# Mutations in an antibody Fv modelled against a Rhizobium VapC toxin

A lysine projecting from a helix, met in the starting model by both antibody chains, distinguished this site on a type II toxin-antitoxin system VapC family toxin from Rhizobium.

Target sequence: MRVIDSSVWIEILADGPCAGRLLEDVPAPQEIAMPSIIELELAKWIAREADSATLRKFLAFSSQCISAPLDTKRALMAAEVHRDLKLATADAIVYAAALEFEAELVTCDRHFESLPQVLYIPNK

Starting Fv: VH: EVQLVESGGGLVQPGGSLRLSCATSGFTFSRSFMSWVRQAPGKGLVWIGEVLIFAGFANYTPSLKDQFTISRDNAKNTLYLQMNSLRAEDTAVYYCTREYVKRNSTREDKRIYWGQGTLVTVSS VL: DIQMTQSPSSLSASVGDRVTITCRASQDIDEYLNWYQQKPGKAPKLLIYYAKKLQSGVPSRFSGSGSGTDFTFTISSLQPEDIATYYCQQDYDFIYTFGQGTKLEIK

Predicted complex (target, then binder):
Amino acid sequence: MRVIDSSVWIEILADGPCAGRLLEDVPAPQEIAMPSIIELELAKWIAREADSATLRKFLAFSSQCISAPLDTKRALMAAEVHRDLKLATADAIVYAAALEFEAELVTCDRHFESLPQVLYIPNK
Amino acid sequence: EVQLVESGGGLVQPGGSLRLSCATSGFTFSRSFMSWVRQAPGKGLVWIGEVLIFAGFANYTPSLKDQFTISRDNAKNTLYLQMNSLRAEDTAVYYCTREYVKRNSTREDKRIYWGQGTLVTVSS
Amino acid sequence: DIQMTQSPSSLSASVGDRVTITCRASQDIDEYLNWYQQKPGKAPKLLIYYAKKLQSGVPSRFSGSGSGTDFTFTISSLQPEDIATYYCQQDYDFIYTFGQGTKLEIK
Repeated sequence: MRVIDSSVWIEILADGPCAGRLLEDVPAPQEIAMPSIIELELAKWIAREADSATLRKFLAFSSQCISAPLDTKRALMAAEVHRDLKLATADAIVYAAALEFEAELVTCDRHFESLPQVLYIPNK
Repeated sequence: EVQLVESGGGLVQPGGSLRLSCATSGFTFSRSFMSWVRQAPGKGLVWIGEVLIFAGFANYTPSLKDQFTISRDNAKNTLYLQMNSLRAEDTAVYYCTREYVKRNSTREDKRIYWGQGTLVTVSS
Repeated sequence: DIQMTQSPSSLSASVGDRVTITCRASQDIDEYLNWYQQKPGKAPKLLIYYAKKLQSGVPSRFSGSGSGTDFTFTISSLQPEDIATYYCQQDYDFIYTFGQGTKLEIK
């Protein structure tokens, strides 16, 4: 089970220098927990930087993932993560989802580098 | 100019295997949604599957997924179709396709490019 | 997967006639429907996408309409070069499906 952070999706979709390497860490959709905050971030980025067909294909893929909406339980866990680990609110929501699903968080964001259950892949 | 050229078709015996290639030029291959479609002689079009740009695997028509594997080689700008356990009903012209959306600030214009196809004949 | 049913399977018309082909989806696909033309011995060519948007370079005699489950493709004034088989195809789902095709002949 994995949570794929927005930084990873964006590097892949932009065909950045690390895109080929990062694709190796994206499992089948049944092995992905998809937080709704990541769907929000990707929907905004794809609509701005790509096109409506790419957005449709990503949302169709996301619909096959395990849904991780921001419910009350996860929101309260994210509040503790934000306070205790000094993560920004969005990052805290993503990490809380990874903790709840017992999932490995795959990310290019160095703010997660030292945390448990994180596969940090630098993209710079 | 966009070019899609299928190759690797021919005569194969039932139970055999074959790998088709789609050589491409004139666009950024690694950022393209690529598909395979087949058409049996005198019959309609059947979508086989599509390779994604944000995941390391392809989507397939469910009845075909055990028999066919789609892959891409970004270094060679080539799409592949591996076909196994071939039967007489797999006799068809096989096309590769590219979906592209031309976008400006006010509208999108969808384009679908097709190769000329390669014939696969499965016969004893 | 989403089944697409075209009607009629074949049809014959005279030059200048209005031609209508219908396509029905097994579930609501919004407007995510494409129309293709395939001439004998050639690869298919996209004419219409998103139910009613005409692709660039396609003559204005071609049009599409509909949403949900029922879709219509129209040639307002049939020309000799319009002899082809026409296919609808949904791209609502990430598994795409085609209709069985409509063979159009000139009387």

Binder residues carry the prefix VH or VL, with sequential numbering along each chain; unprefixed residues, such as that lysine, K57, belong to the target. All structures and outcomes came from computation, and none from an assay. Each mutant was compared with its parent sequence, the best design up to that point.

## CDR-H2 and the F61 surface

With VH L52→N, VH F57→Y and VL Y32→N, predicted binding worsened sharply. In the parent sequence, VH L52 lay against F61, VH F57 against A28, P29 and F61, and VL Y32 against R56. Added polarity may have suited the F61 surface poorly, but the mutant could not be placed reliably enough to tell.

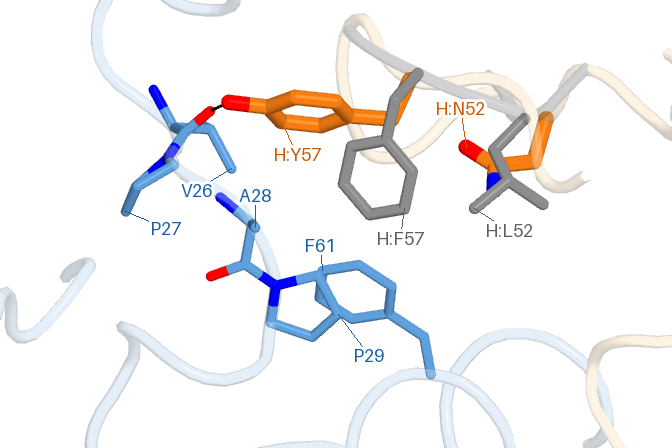
VH F57→Y and VH L52→N are shown near P29 and F61, with old side chains gray, new ones orange and target residues blue. Throughout, dashed lines are the polar contacts of just the one model drawn; some don't hold up in repeat predictions, and the text doesn't count them.

The combination of VH A55→F, VH F57→Y and VL F94→Q was predicted to be a major setback. The original VH residues both touched F61, while VL F94 met Q64. Again no dependable arrangement emerged, leaving the cause unresolved.

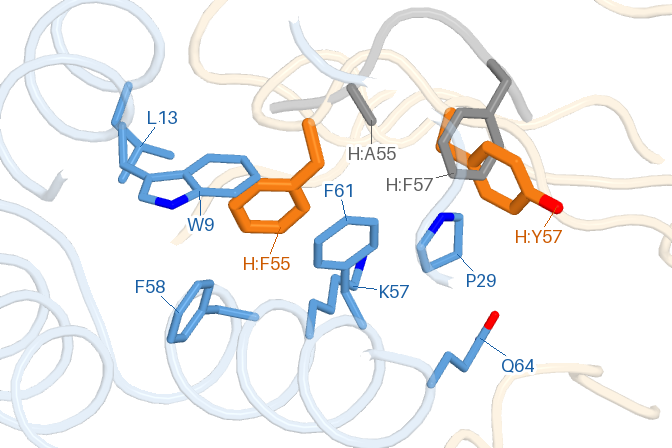
VH F57→Y and VH A55→F are shown with W9, P29, F61 and Q64.

## CDR-H3 and CDR-L3

The mutant carrying VH R103→K, VH S105→G and VL Y92→L was the stronger predicted binder and became the parent sequence. VH K103 kept the arginine's hydrogen bond to the A50 backbone but lost the bond to A47 and the packing against A50 and D51. VH position 105 made no persistent contact in either form. VL L92 retained its backbone bond to R56 without the tyrosine's packing, and VL F94 reached F61. These contacts did not readily explain the gain.

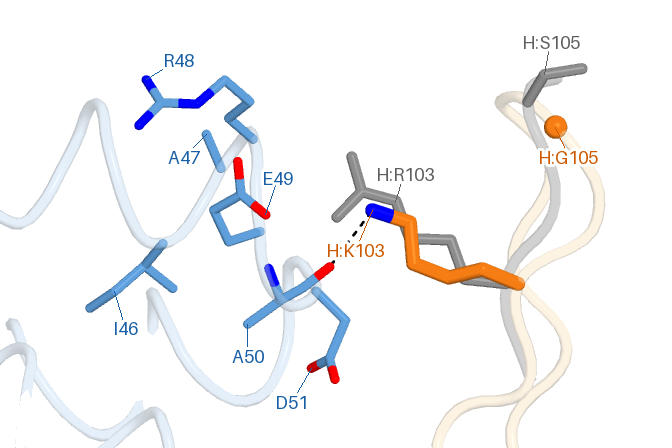
VH R103→K and VH S105→G are shown beside target residues I46 to D51.

## CDR-H2 and its neighbouring loops

The computed result for VH G56→N was a large gain, and the mutation was carried forward. Both glycine and asparagine only grazed L23. Elsewhere, VH E50 gained packing against K57 and VH N59 a hydrogen bond to Q64, while VH S30 released D15 and VL F94 left F61. The benefit was probably indirect, perhaps through a change in loop shape once the flexible glycine was replaced.

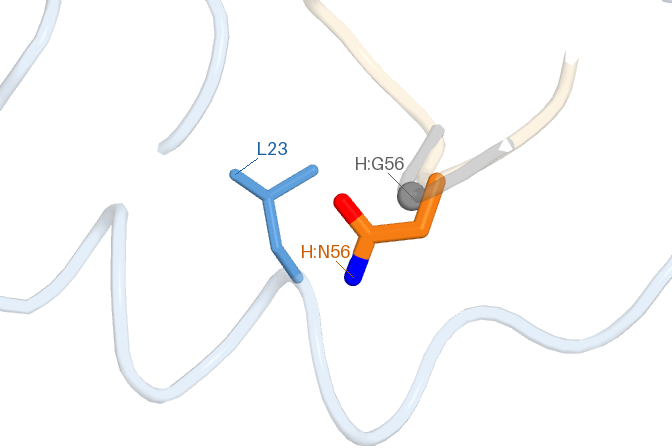
VH G56→N is shown beside L23.

For VH A55→L, VH F57→D and VL F94→T, predicted binding moved steeply downward. VH L55 added V26 to its F61 contact, but VH D57 lost the ring's contacts with P29 and F61, and VL T94 kept A60 without Q64. VH L52 also left F61. A carboxylate was plausibly a poor match for this nonpolar patch, although it was not tested alone.

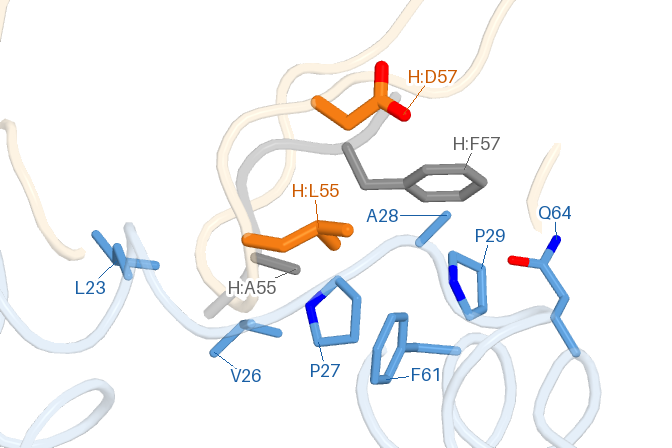
VH A55→L and VH F57→D are shown with V26, P29 and F61.

As a result of VH F29→S, VH L52→V and VH A55→L, modelled affinity increased, and all three were retained. VH S29 hydrogen-bonded to D15, where phenylalanine had made no lasting contact, and VH S30 gained bonds to D15 and the I12 backbone. VH position 52 switched from F61 to K57, while VH L55 reached W9 and K57 as well as F61. The same leucine had appeared in the preceding mutant, so the accompanying mutations evidently mattered.

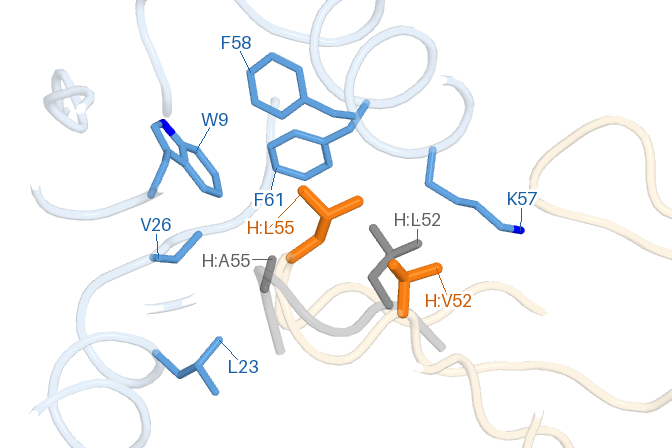
VH A55→L and VH L52→V are shown with W9, K57 and F61.

## The surroundings of K57

Together, VH L55→I, VL D93→S and VL F94→W were predicted to be a severe setback. All three positions lost K57, including the backbone hydrogen bond from VL D93. VH I55 still met W9 and F61, whereas VL W94 kept A60 but left F61. Side-chain shape, beyond hydrophobicity alone, seemed to matter around the lysine.

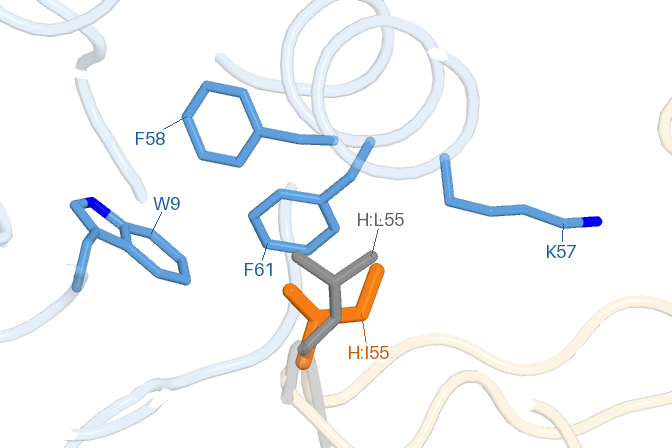
VH L55→I is shown with W9, K57, F58 and F61.

Built from the same parent sequence, the mutant with VH T28→V, VH F54→Y and VL Y96→L was much the weaker predicted binder. VH V28 lost only a marginal contact with D15. VH Y54 kept L13 and T54 but lost K57 and F58, and VL L96 could not reproduce the tyrosine's hydrogen bond to K57. Several CDR-H1 hydrogen bonds also disappeared. Adding a hydroxyl in a largely nonpolar site and removing one beside the lysine may both have contributed.

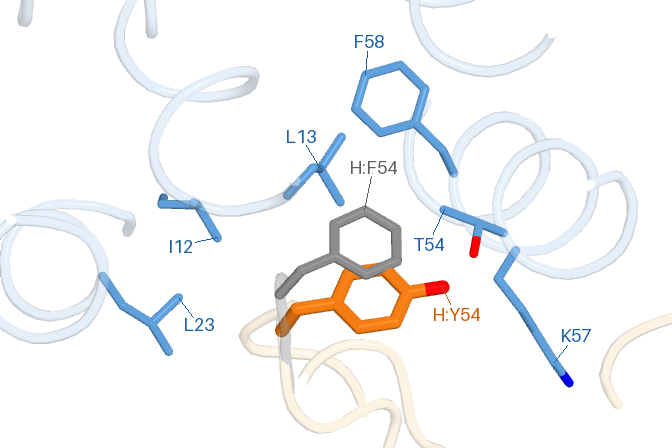
VH F54→Y is shown with L13, T54, K57 and F58.

## The D15, D51 and R56 margins

The prediction for VH S29→F, VL Y50→A and VL L92→Y was a heavy loss. With phenylalanine restored, VH positions 29 and 30 no longer bonded to D15. VL A50 lost faint contacts with S52 and A53, while VL Y92 preserved the backbone bond to R56. This suggested, without isolating it, a role for the D15 hydrogen bonds.

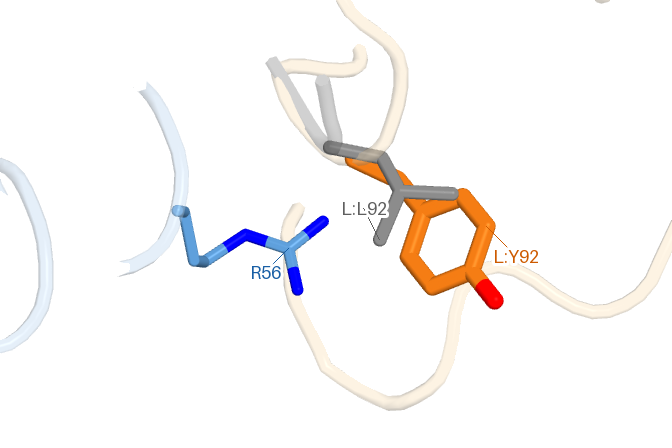
VL L92→Y is shown beside R56, with the old binder superimposed on the new pose.

With VH V101→Y, VH K103→V and VL Y32→K, predicted binding showed no clear movement, and the parent sequence was kept. VH Y101 added A53 to its D51 contact. VH position 103, which by then bonded to the backbones of both A47 and A50, exchanged those bonds for packing against D51. VL K32 only brushed R56, where tyrosine had rested, and VH E108 approached the like-charged D51. New packing may have offset these costs.

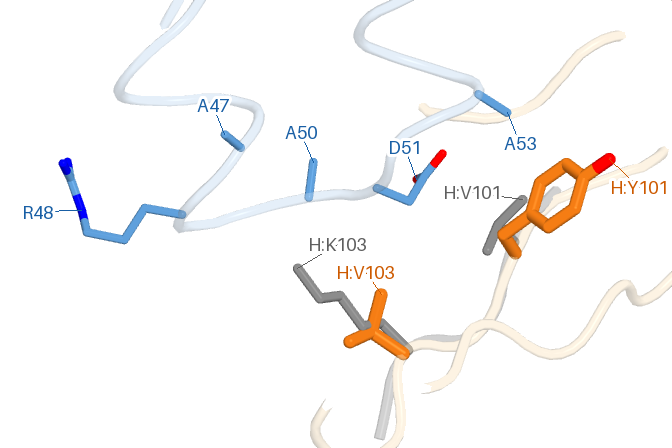
VH K103→V and VH V101→Y are shown with A47, A50, D51 and A53.

As a result of VL Y32→E, expected affinity decreased. Glutamate preserved packing against R56 and added a salt bridge to it, but VH L55 lost K57. The ion pair may not have repaid the cost of stripping water from the charges and giving up the aromatic ring.

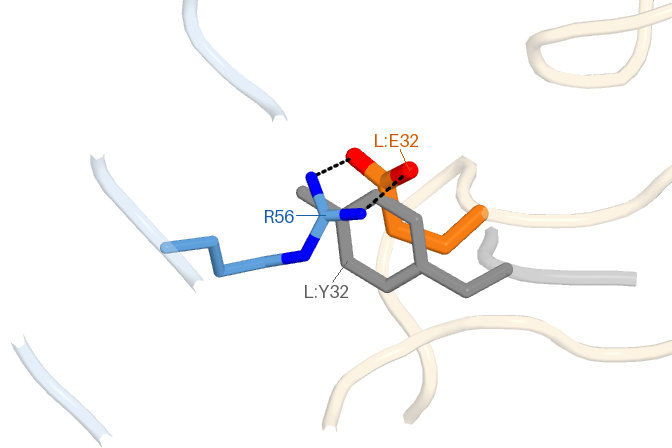
VL Y32→E is shown beside R56.

## CDR-H1, CDR-H2 and CDR-L3 across the site

With VH S29→Q, VH F57→Y and VL D91→G, modelled binding worsened greatly. VH Q29 merely skimmed D15 instead of bonding to it, and VH Y57 kept F61 and Q64 but lost P29. The backbone bonds from VL positions 91 and 92 to R56 disappeared, perhaps because glycine loosened the loop, and VH F54 left K57 and F58. Every mutant containing VH F57→Y fared badly, but none isolated it.

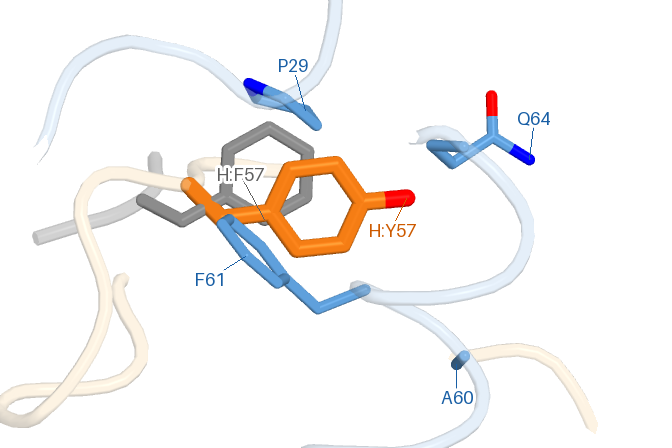
VH F57→Y is shown with P29, A60, F61 and Q64.

The set of VH L55→P, VL Y32→N and VL Y96→W was computed to be a large setback. VH P55 gave up W9, K57 and F61 for a glancing contact with L23, VL N32 scarcely reached R56, and VL W96 lacked the hydrogen bond to K57. VH F54 and VL D93 also lost K57, suggesting that the enclosure around the lysine had opened.

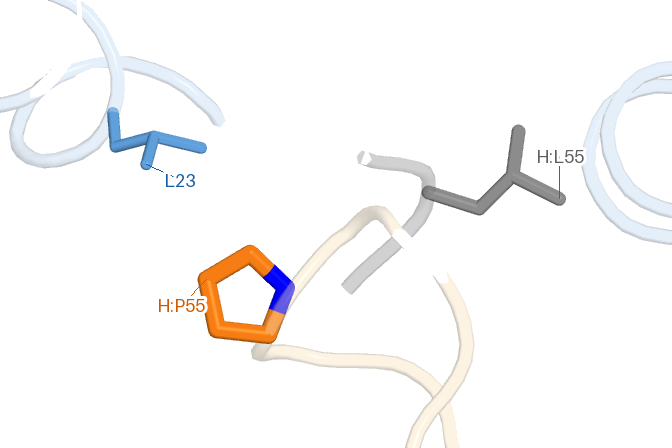
VH L55→P is shown near L23, with the old binder superimposed on the new pose.

The mutant with VH S30→F, VH R31→Y and VH L55→M was a far weaker predicted binder than the parent sequence. VH F30 traded hydrogen bonds with I12 and D15 for packing against A14. VH Y31 lost the arginine's bond to the L13 backbone and lay against A50 and D51, while VH M55 kept F61 but neither W9 nor K57. The new packing apparently could not replace what was lost.

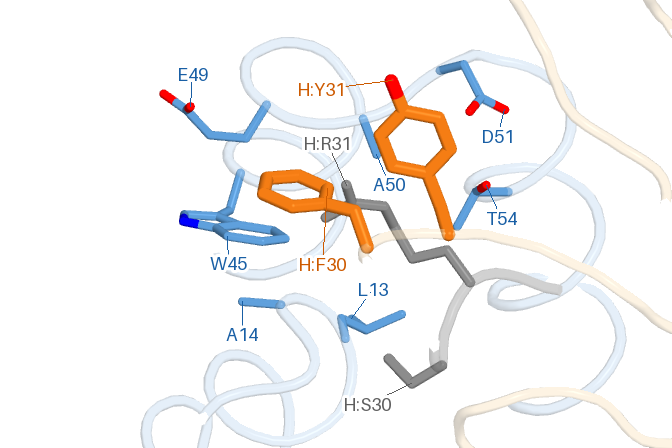
VH R31→Y and VH S30→F are shown with L13, A14, A50 and D51.

## The whole interface

The best design combined VH F29→S, L52→V, A55→L, G56→N, R103→K and S105→G with VL Y92→L. Its interface was modelled confidently, and its predicted binding far exceeded that of the starting Fv.

Final Fv: VH: EVQLVESGGGLVQPGGSLRLSCATSGFTSSRSFMSWVRQAPGKGLVWIGEVVIFLNFANYTPSLKDQFTISRDNAKNTLYLQMNSLRAEDTAVYYCTREYVKKNGTREDKRIYWGQGTLVTVSS VL: DIQMTQSPSSLSASVGDRVTITCRASQDIDEYLNWYQQKPGKAPKLLIYYAKKLQSGVPSRFSGSGSGTDFTFTISSLQPEDIATYYCQQDLDFIYTFGQGTKLEIK

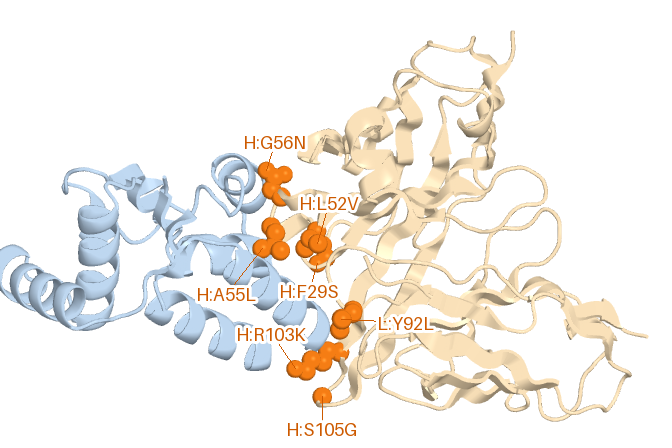
The final complex is shown with the target pale blue, the binder pale orange and side chains differing from the start as orange spheres.

The predictions favored surrounding K57 with nonpolar side chains (VH F33, V52, F54 and L55, and VL F94) while offering it a carboxylate at VH E50 and a hydroxyl at VL Y96. VH L55 and VH F57 extended the hydrophobic cover over W9, P29 and F61. Small hydrogen-bonding residues at VH positions 29 and 30 suited D15, the CDR-L3 backbone held R56, and CDR-H3 tolerated more variation near D51.

Only two preferences rested on single mutations: asparagine over glycine at VH position 56, and tyrosine over glutamate at VL position 32. Less directly, the predictions argued against bulky residues at VH positions 29 and 30, added polarity at VH positions 54 and 57, and replacement of VH L55, VL F94 or VL Y96.